# Mutating a nanobody against a Corallincola DUF2846 protein

Target, a DUF2846 domain-containing protein from Corallincola: MKYLILLLASLTSLVACKSNDLPEGAECGRVSIFMKPPEPQGLYPVQIDRIDDRAVVKSGAYVLEPGVYLVKTYEIITDPRLKLPGRDRGTSKRIEIKVEANKRYHVAAKFIPEKRYSKRNEYWEPVVWQVTDEPCGS

Starting nanobody: QVQLVESGGGLVQVGGSLRLSCVVSGSIGSKYAMGWYRQAPGKRREMVADITSDGDTLYAGSVKGRFTISRDNAKKTSYLQMNNVKPEDTGVYYCRLLDGGAYWGQGTQVTVSS

Folding the sequences together gives this model.
Amino acid sequence: MKYLILLLASLTSLVACKSNDLPEGAECGRVSIFMKPPEPQGLYPVQIDRIDDRAVVKSGAYVLEPGVYLVKTYEIITDPRLKLPGRDRGTSKRIEIKVEANKRYHVAAKFIPEKRYSKRNEYWEPVVWQVTDEPCGS
Amino acid sequence: QVQLVESGGGLVQVGGSLRLSCVVSGSIGSKYAMGWYRQAPGKRREMVADITSDGDTLYAGSVKGRFTISRDNAKKTSYLQMNNVKPEDTGVYYCRLLDGGAYWGQGTQVTVSS
Repeated sequence: MKYLILLLASLTSLVACKSNDLPEGAECGRVSIFMKPPEPQGLYPVQIDRIDDRAVVKSGAYVLEPGVYLVKTYEIITDPRLKLPGRDRGTSKRIEIKVEANKRYHVAAKFIPEKRYSKRNEYWEPVVWQVTDEPCGS
Repeated sequence: QVQLVESGGGLVQVGGSLRLSCVVSGSIGSKYAMGWYRQAPGKRREMVADITSDGDTLYAGSVKGRFTISRDNAKKTSYLQMNNVKPEDTGVYYCRLLDGGAYWGQGTQVTVSS
């Protein structure tokens, strides 16, 4: 069947290229969420759910070949002083990241105080708040 | 439904040039990335060139300085200009659109003969 052949080819290619299990010698960069974002700058943790609309296993960082990626995130803001609503917070947001070799991209949620009571999850957006050098293979 | 159609592949002599095109049809968002990937027989698909929604570019080290990615947003088209081609550039070239998820074209064969 034409559709079955196309599906098999797509699954094989995508699984091999986008996991933390890159072949030896491949160039790489990292998208990272493990470093605590600086709260005085309005930055808070996120969880990564998907990369290029493929579900990922929870991790503090993802090793990727150089390329452009859509990283789908959820905010993990636990500070009660922000008085966020207890519901309607589950909406994910995407950030486009150009991943270069030998770099680590630190992702966080930027809090938007003017939109604290938003029904549409508008009180935050994902950002890369720091880019650090990190050789592939280190 | 989004569809990507590549064209411009074929046979090219070592040191020659070829231009690939990828036309997007269907409903897509206002911000999307585009790219070109290739797959040689027995090898996995690899990035050749990517271009962000804002027009910023990224190239594989093996093609930098020889290939140029560009886009025409009014025509929903990306181009890959391949100059000074080498035998290792032989493979199937796939257009990729990134708009929430990844969409792939059917591929176009490029064969570099010496």

The site centred on two target strand segments, Gly67 to Leu70 and Arg94 to Val99, and their neighbouring loops (numbering is sequential along each chain). All binding outcomes were computed from predicted structures, and nothing was measured.

In the binder's CDR3, Leu98 lay against target Asp52, Val68, Tyr69 and Leu70, while Arg96 hydrogen-bonded to the backbone of target Val68, as did Asp50 of CDR2. Also in CDR2, Thr52 and Leu58 packed across both segments, Ser53 hydrogen-bonded to target Glu96, and Asp56 formed a salt bridge with target Lys98. From the framework, Arg44 met target Pro23 and Glu65, and Met47 touched target Pro66.

Each step mutated the template, the best design up to that point.

## Step 1: T57L/L58Q

The T57L/L58Q variant's predicted affinity sank far below the template's. Binder Leu58 had covered target Pro66, Gly67 and Lys98, whereas binder Thr57 only grazed that lysine. The variant could not be placed reliably. Polar glutamine may have suited this patch poorly, although neither mutation was tried alone.

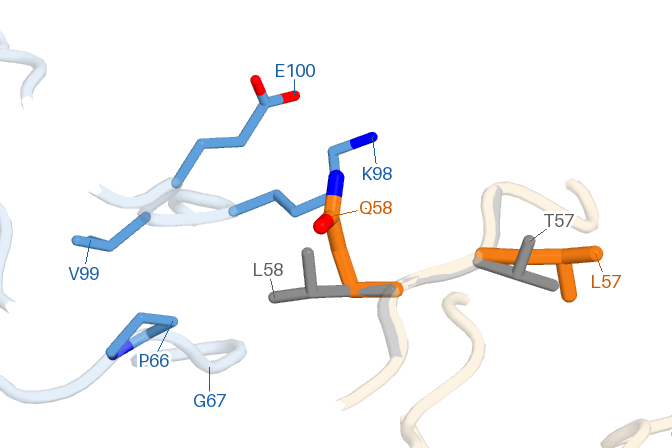
T57L/L58Q laid onto the template's pose, with old side chains gray, new ones orange, and target residues including Pro66, Gly67 and Lys98 blue. The close-ups each come from a single predicted structure, whose polar contacts are dashed; the text goes by what most predictions agree on, which may be fewer bonds.

## Step 2: T57Q/L98Y

One would have expected T57Q/L98Y to bind far more weakly than the template. No dependable binding geometry emerged. Binder Leu98 had fitted against target Asp52 and the stretch from Val68 to Leu70, where a larger, rigid tyrosine may have lacked room.

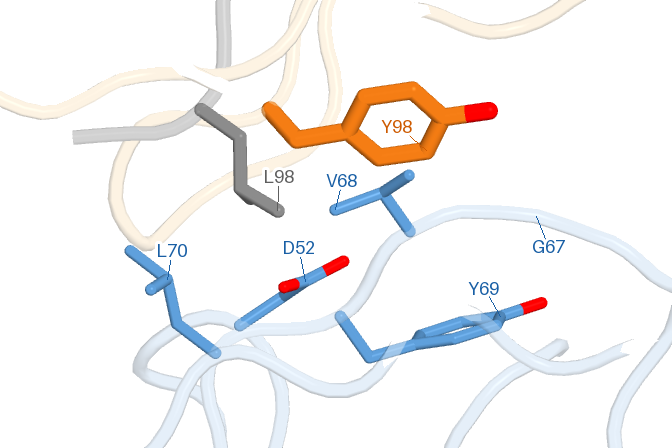
L98Y beside target Asp52 and Gly67 to Leu70.

## Step 3: Y32N/T57I

Consider Y32N/T57I, which was predicted to hurt binding severely. Binder Tyr32 and Thr57 had merely brushed target Glu96 and Lys98, respectively, yet the variant had no well-defined position on the target. Such marginal contacts did not explain the loss.

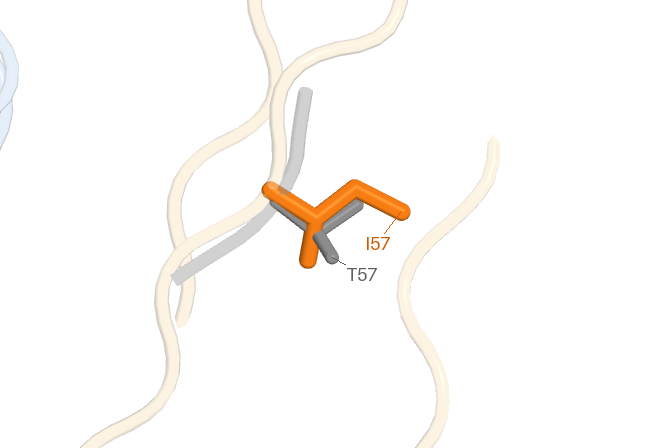
T57I laid onto the template's pose, with no target residue near enough to draw.

## Step 4: A33V/D56P

The computed affinity of A33V/D56P fell far below the template's, and no credible complex emerged. Proline removed the charge that had paired with target Lys98 and may have strained CDR2. Valine might also have crowded target Val68 and Glu96, which binder Ala33 had just reached.

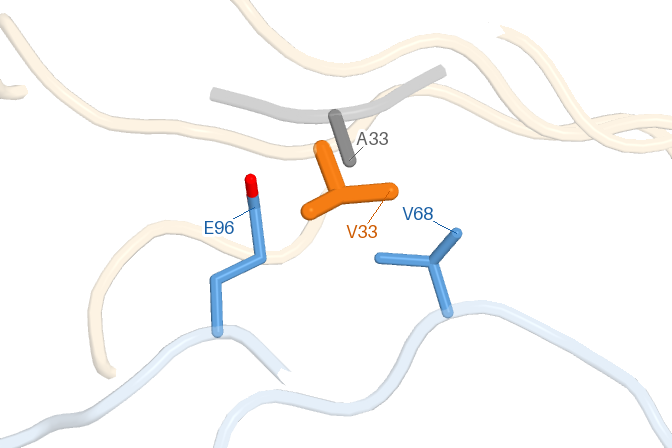
A33V beside target Val68 and Glu96.

## Step 5: A33P/D50T/L98I/A102F

The A33P/D50T/L98I/A102F variant was expected to bind much less tightly than the template. Binder Ala33 and Ala102 had been peripheral, but binder Asp50 and Leu98 had both engaged target Val68. Disturbing that central pair was a plausible cause, though the variant's placement was too uncertain to reveal new contacts.

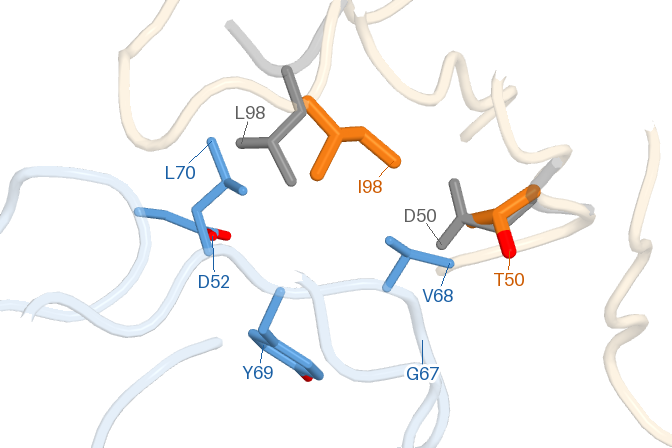
D50T/L98I laid onto the template's pose near target Asp52 and Gly67 to Leu70.

## Step 6: L98R/A102I

Take L98R/A102I, which greatly weakened predicted binding. Arginine put a charge where binder Leu98 had met the largely nonpolar target Val68, Tyr69 and Leu70, while isoleucine enlarged a residue that scarcely reached target Asp52. No reliable pose remained, perhaps because burying that charge was costly. The starting nanobody was still the template.

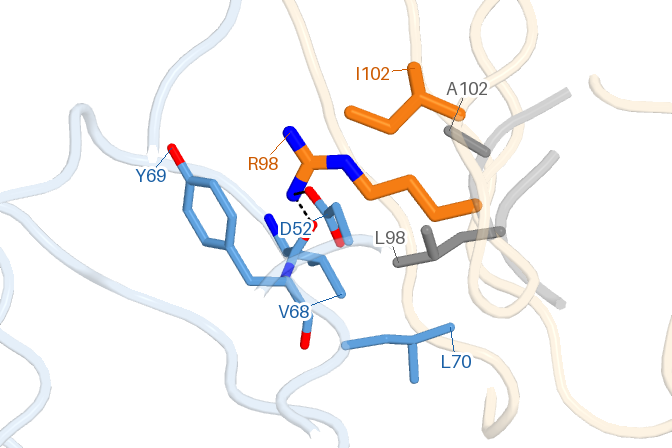
L98R/A102I beside target Asp52, Val68, Tyr69 and Leu70.

## Step 7: D56S/G101R

The D56S/G101R variant's predicted affinity rose above the template's. Binder Gly101 had hardly touched target Asp52 and Asp53, whereas the new arginine formed a salt bridge with the latter. Binder Ser56 held target Lys98 by a hydrogen bond in place of the old salt bridge.

Nearby, the backbone of binder Gly100 gained a hydrogen bond to target Arg94, and binder Leu98 lost its packing against target Asp52. Engaging the acidic loop probably outweighed the losses, though the mutations were not separated. Both were carried forward.

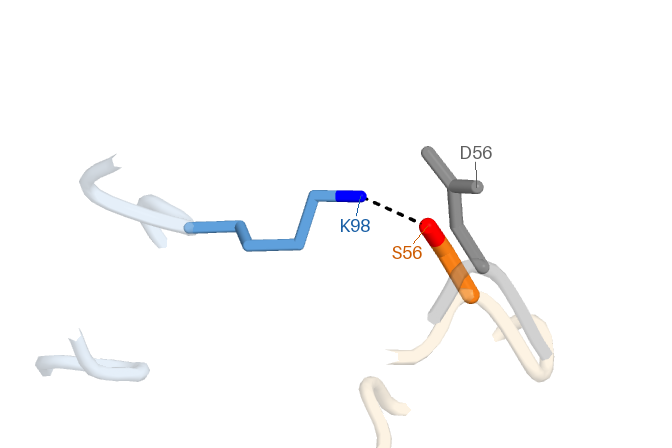
D56S beside target Lys98.

## Step 8: D50L/T57N

One would have expected D50L/T57N to bind far more weakly than the new template. There, binder Asp50 hydrogen-bonded to the backbone of target Val68, and the backbone of binder Thr57 to target Lys98. The variant could not be positioned with confidence. Leucine may have surrendered the first bond without supplying enough packing in return.

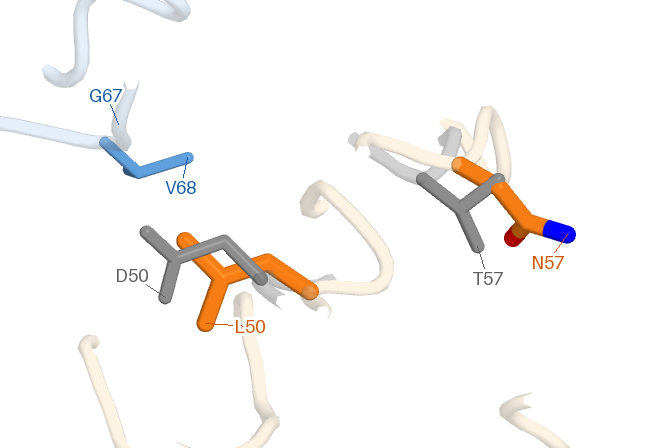
D50L/T57N with target Gly67 and Val68.

## Step 9: S53R/R96K

Turn to S53R/R96K, which hurt predicted binding. Binder Lys96 preserved the template's salt bridge to target Asp52 and hydrogen bond to target Val68, and binder Ala102 gained packing against that aspartate. Binder Arg53 lay against target Glu96 and kept its backbone hydrogen bond, but serine's side-chain bond disappeared. A short hydroxyl may therefore have suited this glutamate better than a long, oppositely charged side chain.

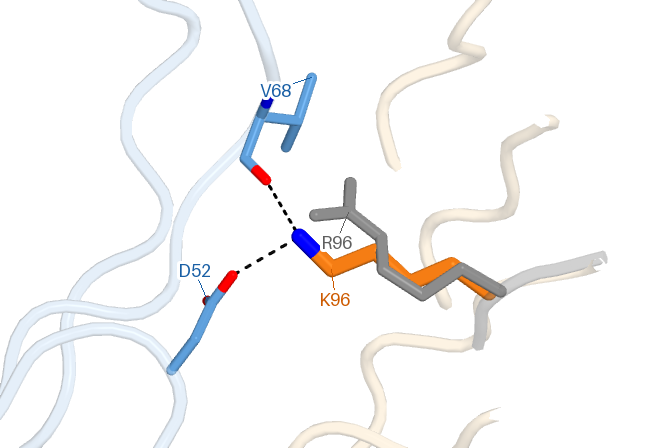
R96K beside target Asp52 and Val68.

## Step 10: G29E/S56D/D99S/A102V

The modelled affinity of G29E/S56D/D99S/A102V climbed above the template's. Binder Val102 retained alanine's backbone hydrogen bond to target Asp53 and added packing against target Asp52. The restored binder Asp56 only skimmed target Lys98, to which binder Thr57 lost its bond. Binder positions 29 and 99 made no steady contact before or after.

Valine's extra surface may have helped, as may removing a negative charge from CDR3 near an acidic loop. All four mutations entered the template.

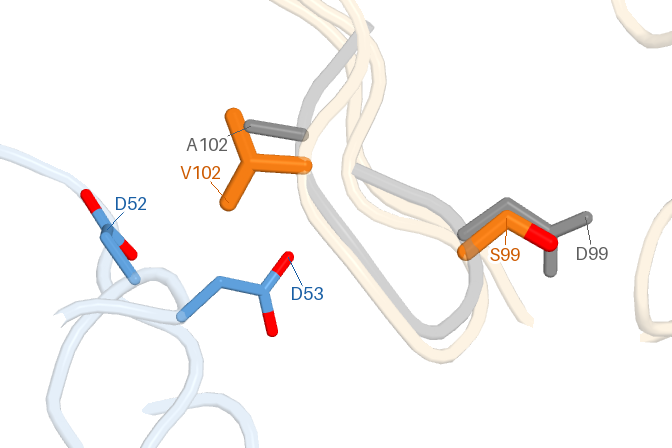
D99S/A102V with target Asp52 and Asp53.

## Step 11: D50I/L58Y

Compared with the template, D50I/L58Y was expected to bind much more weakly. No convincing arrangement of the pair emerged. Isoleucine could not reproduce the side-chain hydrogen bond to target Val68, and tyrosine may have been too bulky for leucine's place against target Pro66, Gly67 and Lys98.

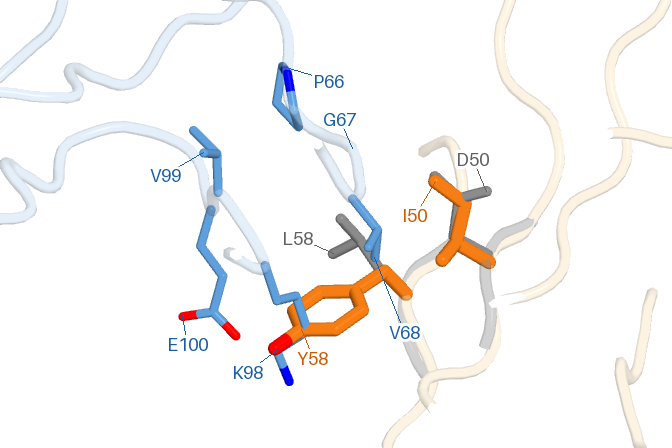
D50I/L58Y laid onto the template's pose near target Pro66, Gly67, Val68 and Lys98.

## Step 12: T52N/L58V

Consider T52N/L58V, which sharply reduced predicted binding. Binder Asn52 lay against target Val68, whereas threonine had met target Lys98. Binder Val58 kept target Gly67 and Lys98 but no longer reached Pro66. Valine's shorter reach and asparagine's polarity may have loosened the fit, despite new packing between binder Asp50 and target Gly67.

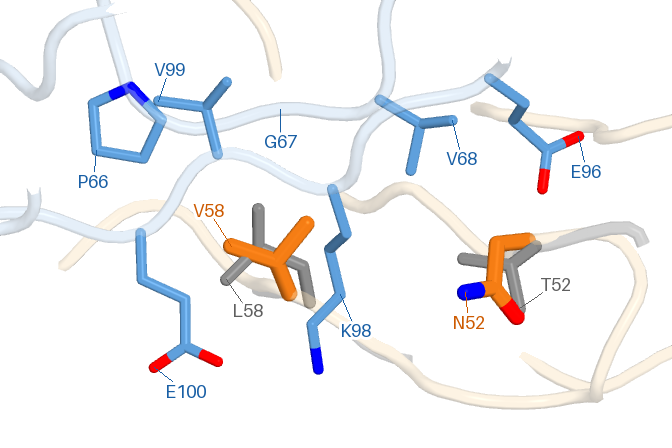
T52N/L58V with target residues including Pro66, Gly67, Val68 and Lys98.

## Step 13: T52N/G100E

The T52N/G100E variant's computed affinity dropped far below the template's, and its pose was unresolved. Binder Thr52 had rested against target Lys98, and the backbone of binder Gly100 had bonded to target Arg94. Although glutamate could in principle attract that arginine, the loop may have needed glycine's flexibility. T52N, shared with the previous step, was equally suspect.

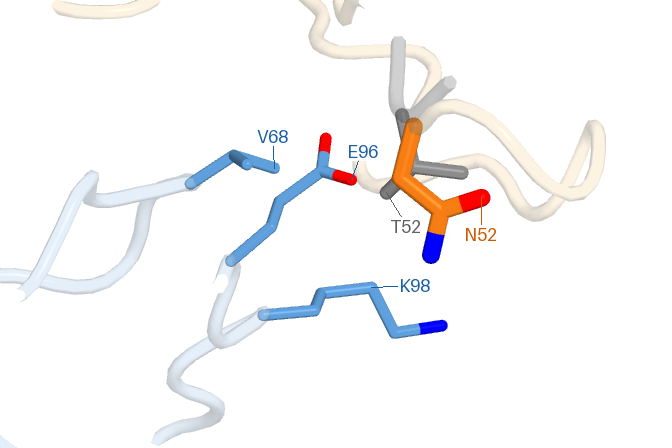
T52N beside target Val68, Glu96 and Lys98.

## Step 14: L58F/R96L

One would have expected far weaker binding from L58F/R96L than from the template. Leucine could supply neither binder Arg96's salt bridge to target Asp52 nor its hydrogen bond to the backbone of target Val68. Phenylalanine, like tyrosine earlier, may have fitted poorly against target Pro66, Gly67 and Lys98. No trustworthy complex was obtained.

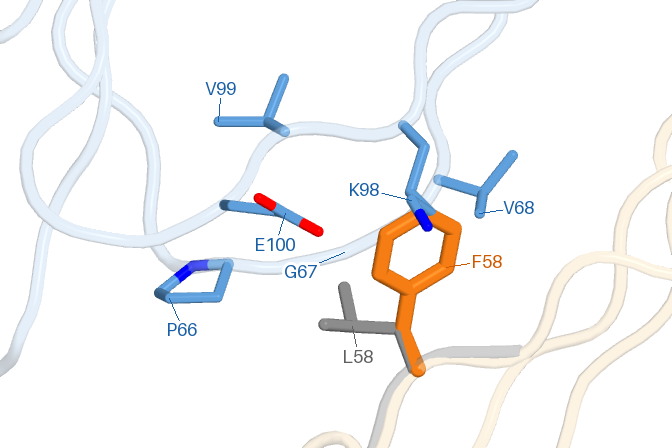
L58F laid onto the template's pose near target Pro66, Gly67 and Lys98.

## Step 15: D50W/R101H

Take D50W/R101H, which improved predicted binding. Binder Trp50 gave up aspartate's hydrogen bond but packed against target Gly67 as well as Val68. Binder Arg96 also lost its bond to that valine. Binder His101 replaced the salt bridge to target Asp53 with a hydrogen bond and packing.

Glycine leaves the backbone exposed, and a flat indole may have covered it better than threonine, leucine or isoleucine could. Histidine's share of the gain could not be separated, however. Both mutations joined the template.

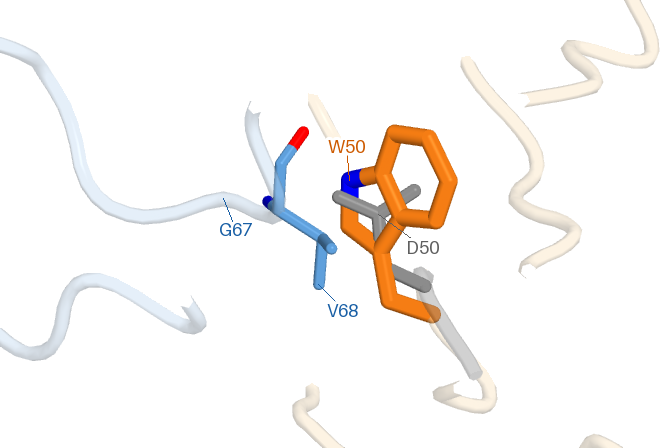
D50W beside target Gly67 and Val68.

## Step 16: L58T/L98N

The predicted affinity of L58T/L98N sank far below the template's. Binder Thr58 kept target Lys98 but lost Gly67. Binder Asn98 hydrogen-bonded to the backbone of target Val68 and still touched Leu70, but no longer packed against Val68 or Tyr69. Binder His101 and Val102 also lost packing against target Asp53, while binder Asp56 gained some against target Lys98. The additions apparently could not replace the leucines' nonpolar surface.

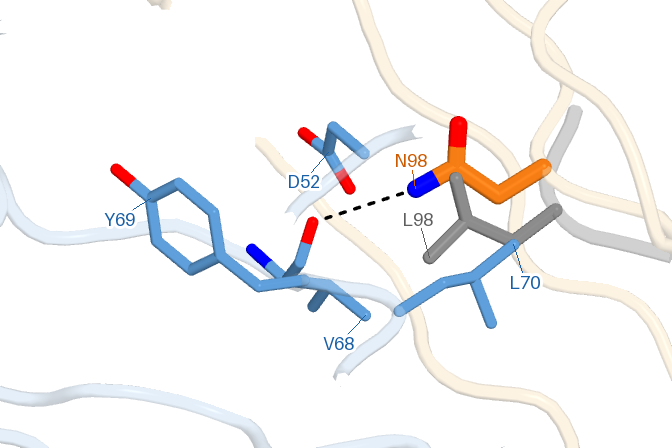
L98N beside target Asp52, Val68, Tyr69 and Leu70.

## Step 17: D56W/H101K

The D56W/H101K variant was expected to bind far more weakly than the template, in which binder Asp56 again formed a salt bridge with target Lys98. Tryptophan instead lay against target Lys98 and Glu100, and binder Lys101 only grazed target Asp53 and Leu70, losing histidine's hold on the aspartate.

The nanobody shifted, perhaps to accommodate the indole. Its Asp54 picked up a salt bridge to target Lys98, but its Leu58 left that lysine and its Ser53 lost its hydrogen bonding to target Glu96. The template was retained.

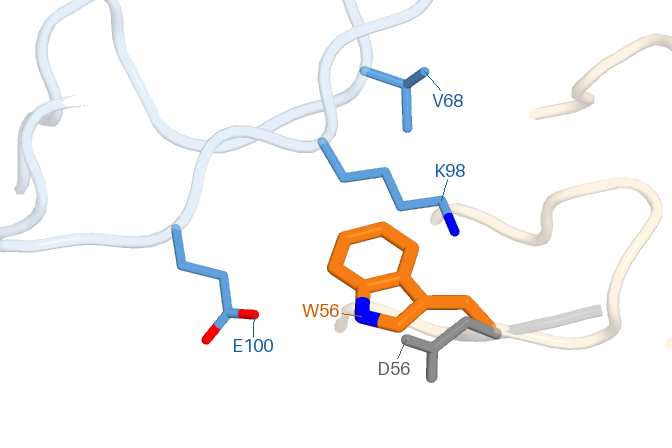
D56W near target Val68, Lys98 and Glu100, with the old binder laid onto the new pose.

## The resulting design: G29E/D50W/D99S/G101H/A102V

The best design came from step 15. It had a confidently modelled interface and was predicted to bind far better than the starting nanobody. Its Glu29, which had no steady partner when introduced, now formed a salt bridge with target Arg94.

Final nanobody: QVQLVESGGGLVQVGGSLRLSCVVSGSIESKYAMGWYRQAPGKRREMVAWITSDGDTLYAGSVKGRFTISRDNAKKTSYLQMNNVKPEDTGVYYCRLLSGHVYWGQGTQVTVSS

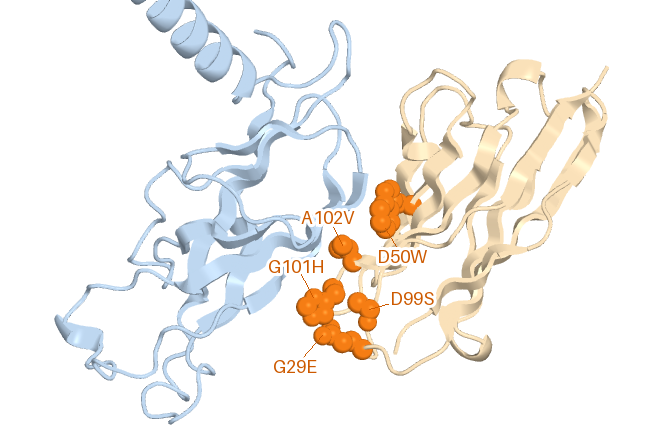
The whole final complex, with the target pale blue, the binder pale orange and side chains that differ from the start as orange spheres.

## What the target wanted from a binder

The predictions favoured a nonpolar centre, with binder Trp50, Leu58 and Leu98 covering target Gly67 to Leu70. On the other strand segment, they favoured compact binder residues: Ser53 bonding to target Glu96, and Thr52 and acidic Asp56 meeting target Lys98. Binder Glu29 and the Gly100 backbone held target Arg94, while the framework contacts of Arg44 and Met47 persisted untested.

At target Asp52 and Asp53, the preferred binder combined a positive Arg96, a hydrogen-bonding His101 and a small hydrophobic Val102. Fit seemed to matter there as well as charge.

The predictions disfavoured every variant that replaced binder Leu58 or Leu98, whether with polar, aromatic or beta-branched residues. They also disfavoured variants that altered binder Thr52, Ser53, Thr57 or Arg96, or put proline or tryptophan at binder position 56. Because mutations always came in combination, these cautions were best supported where losses recurred, above all at the two leucines.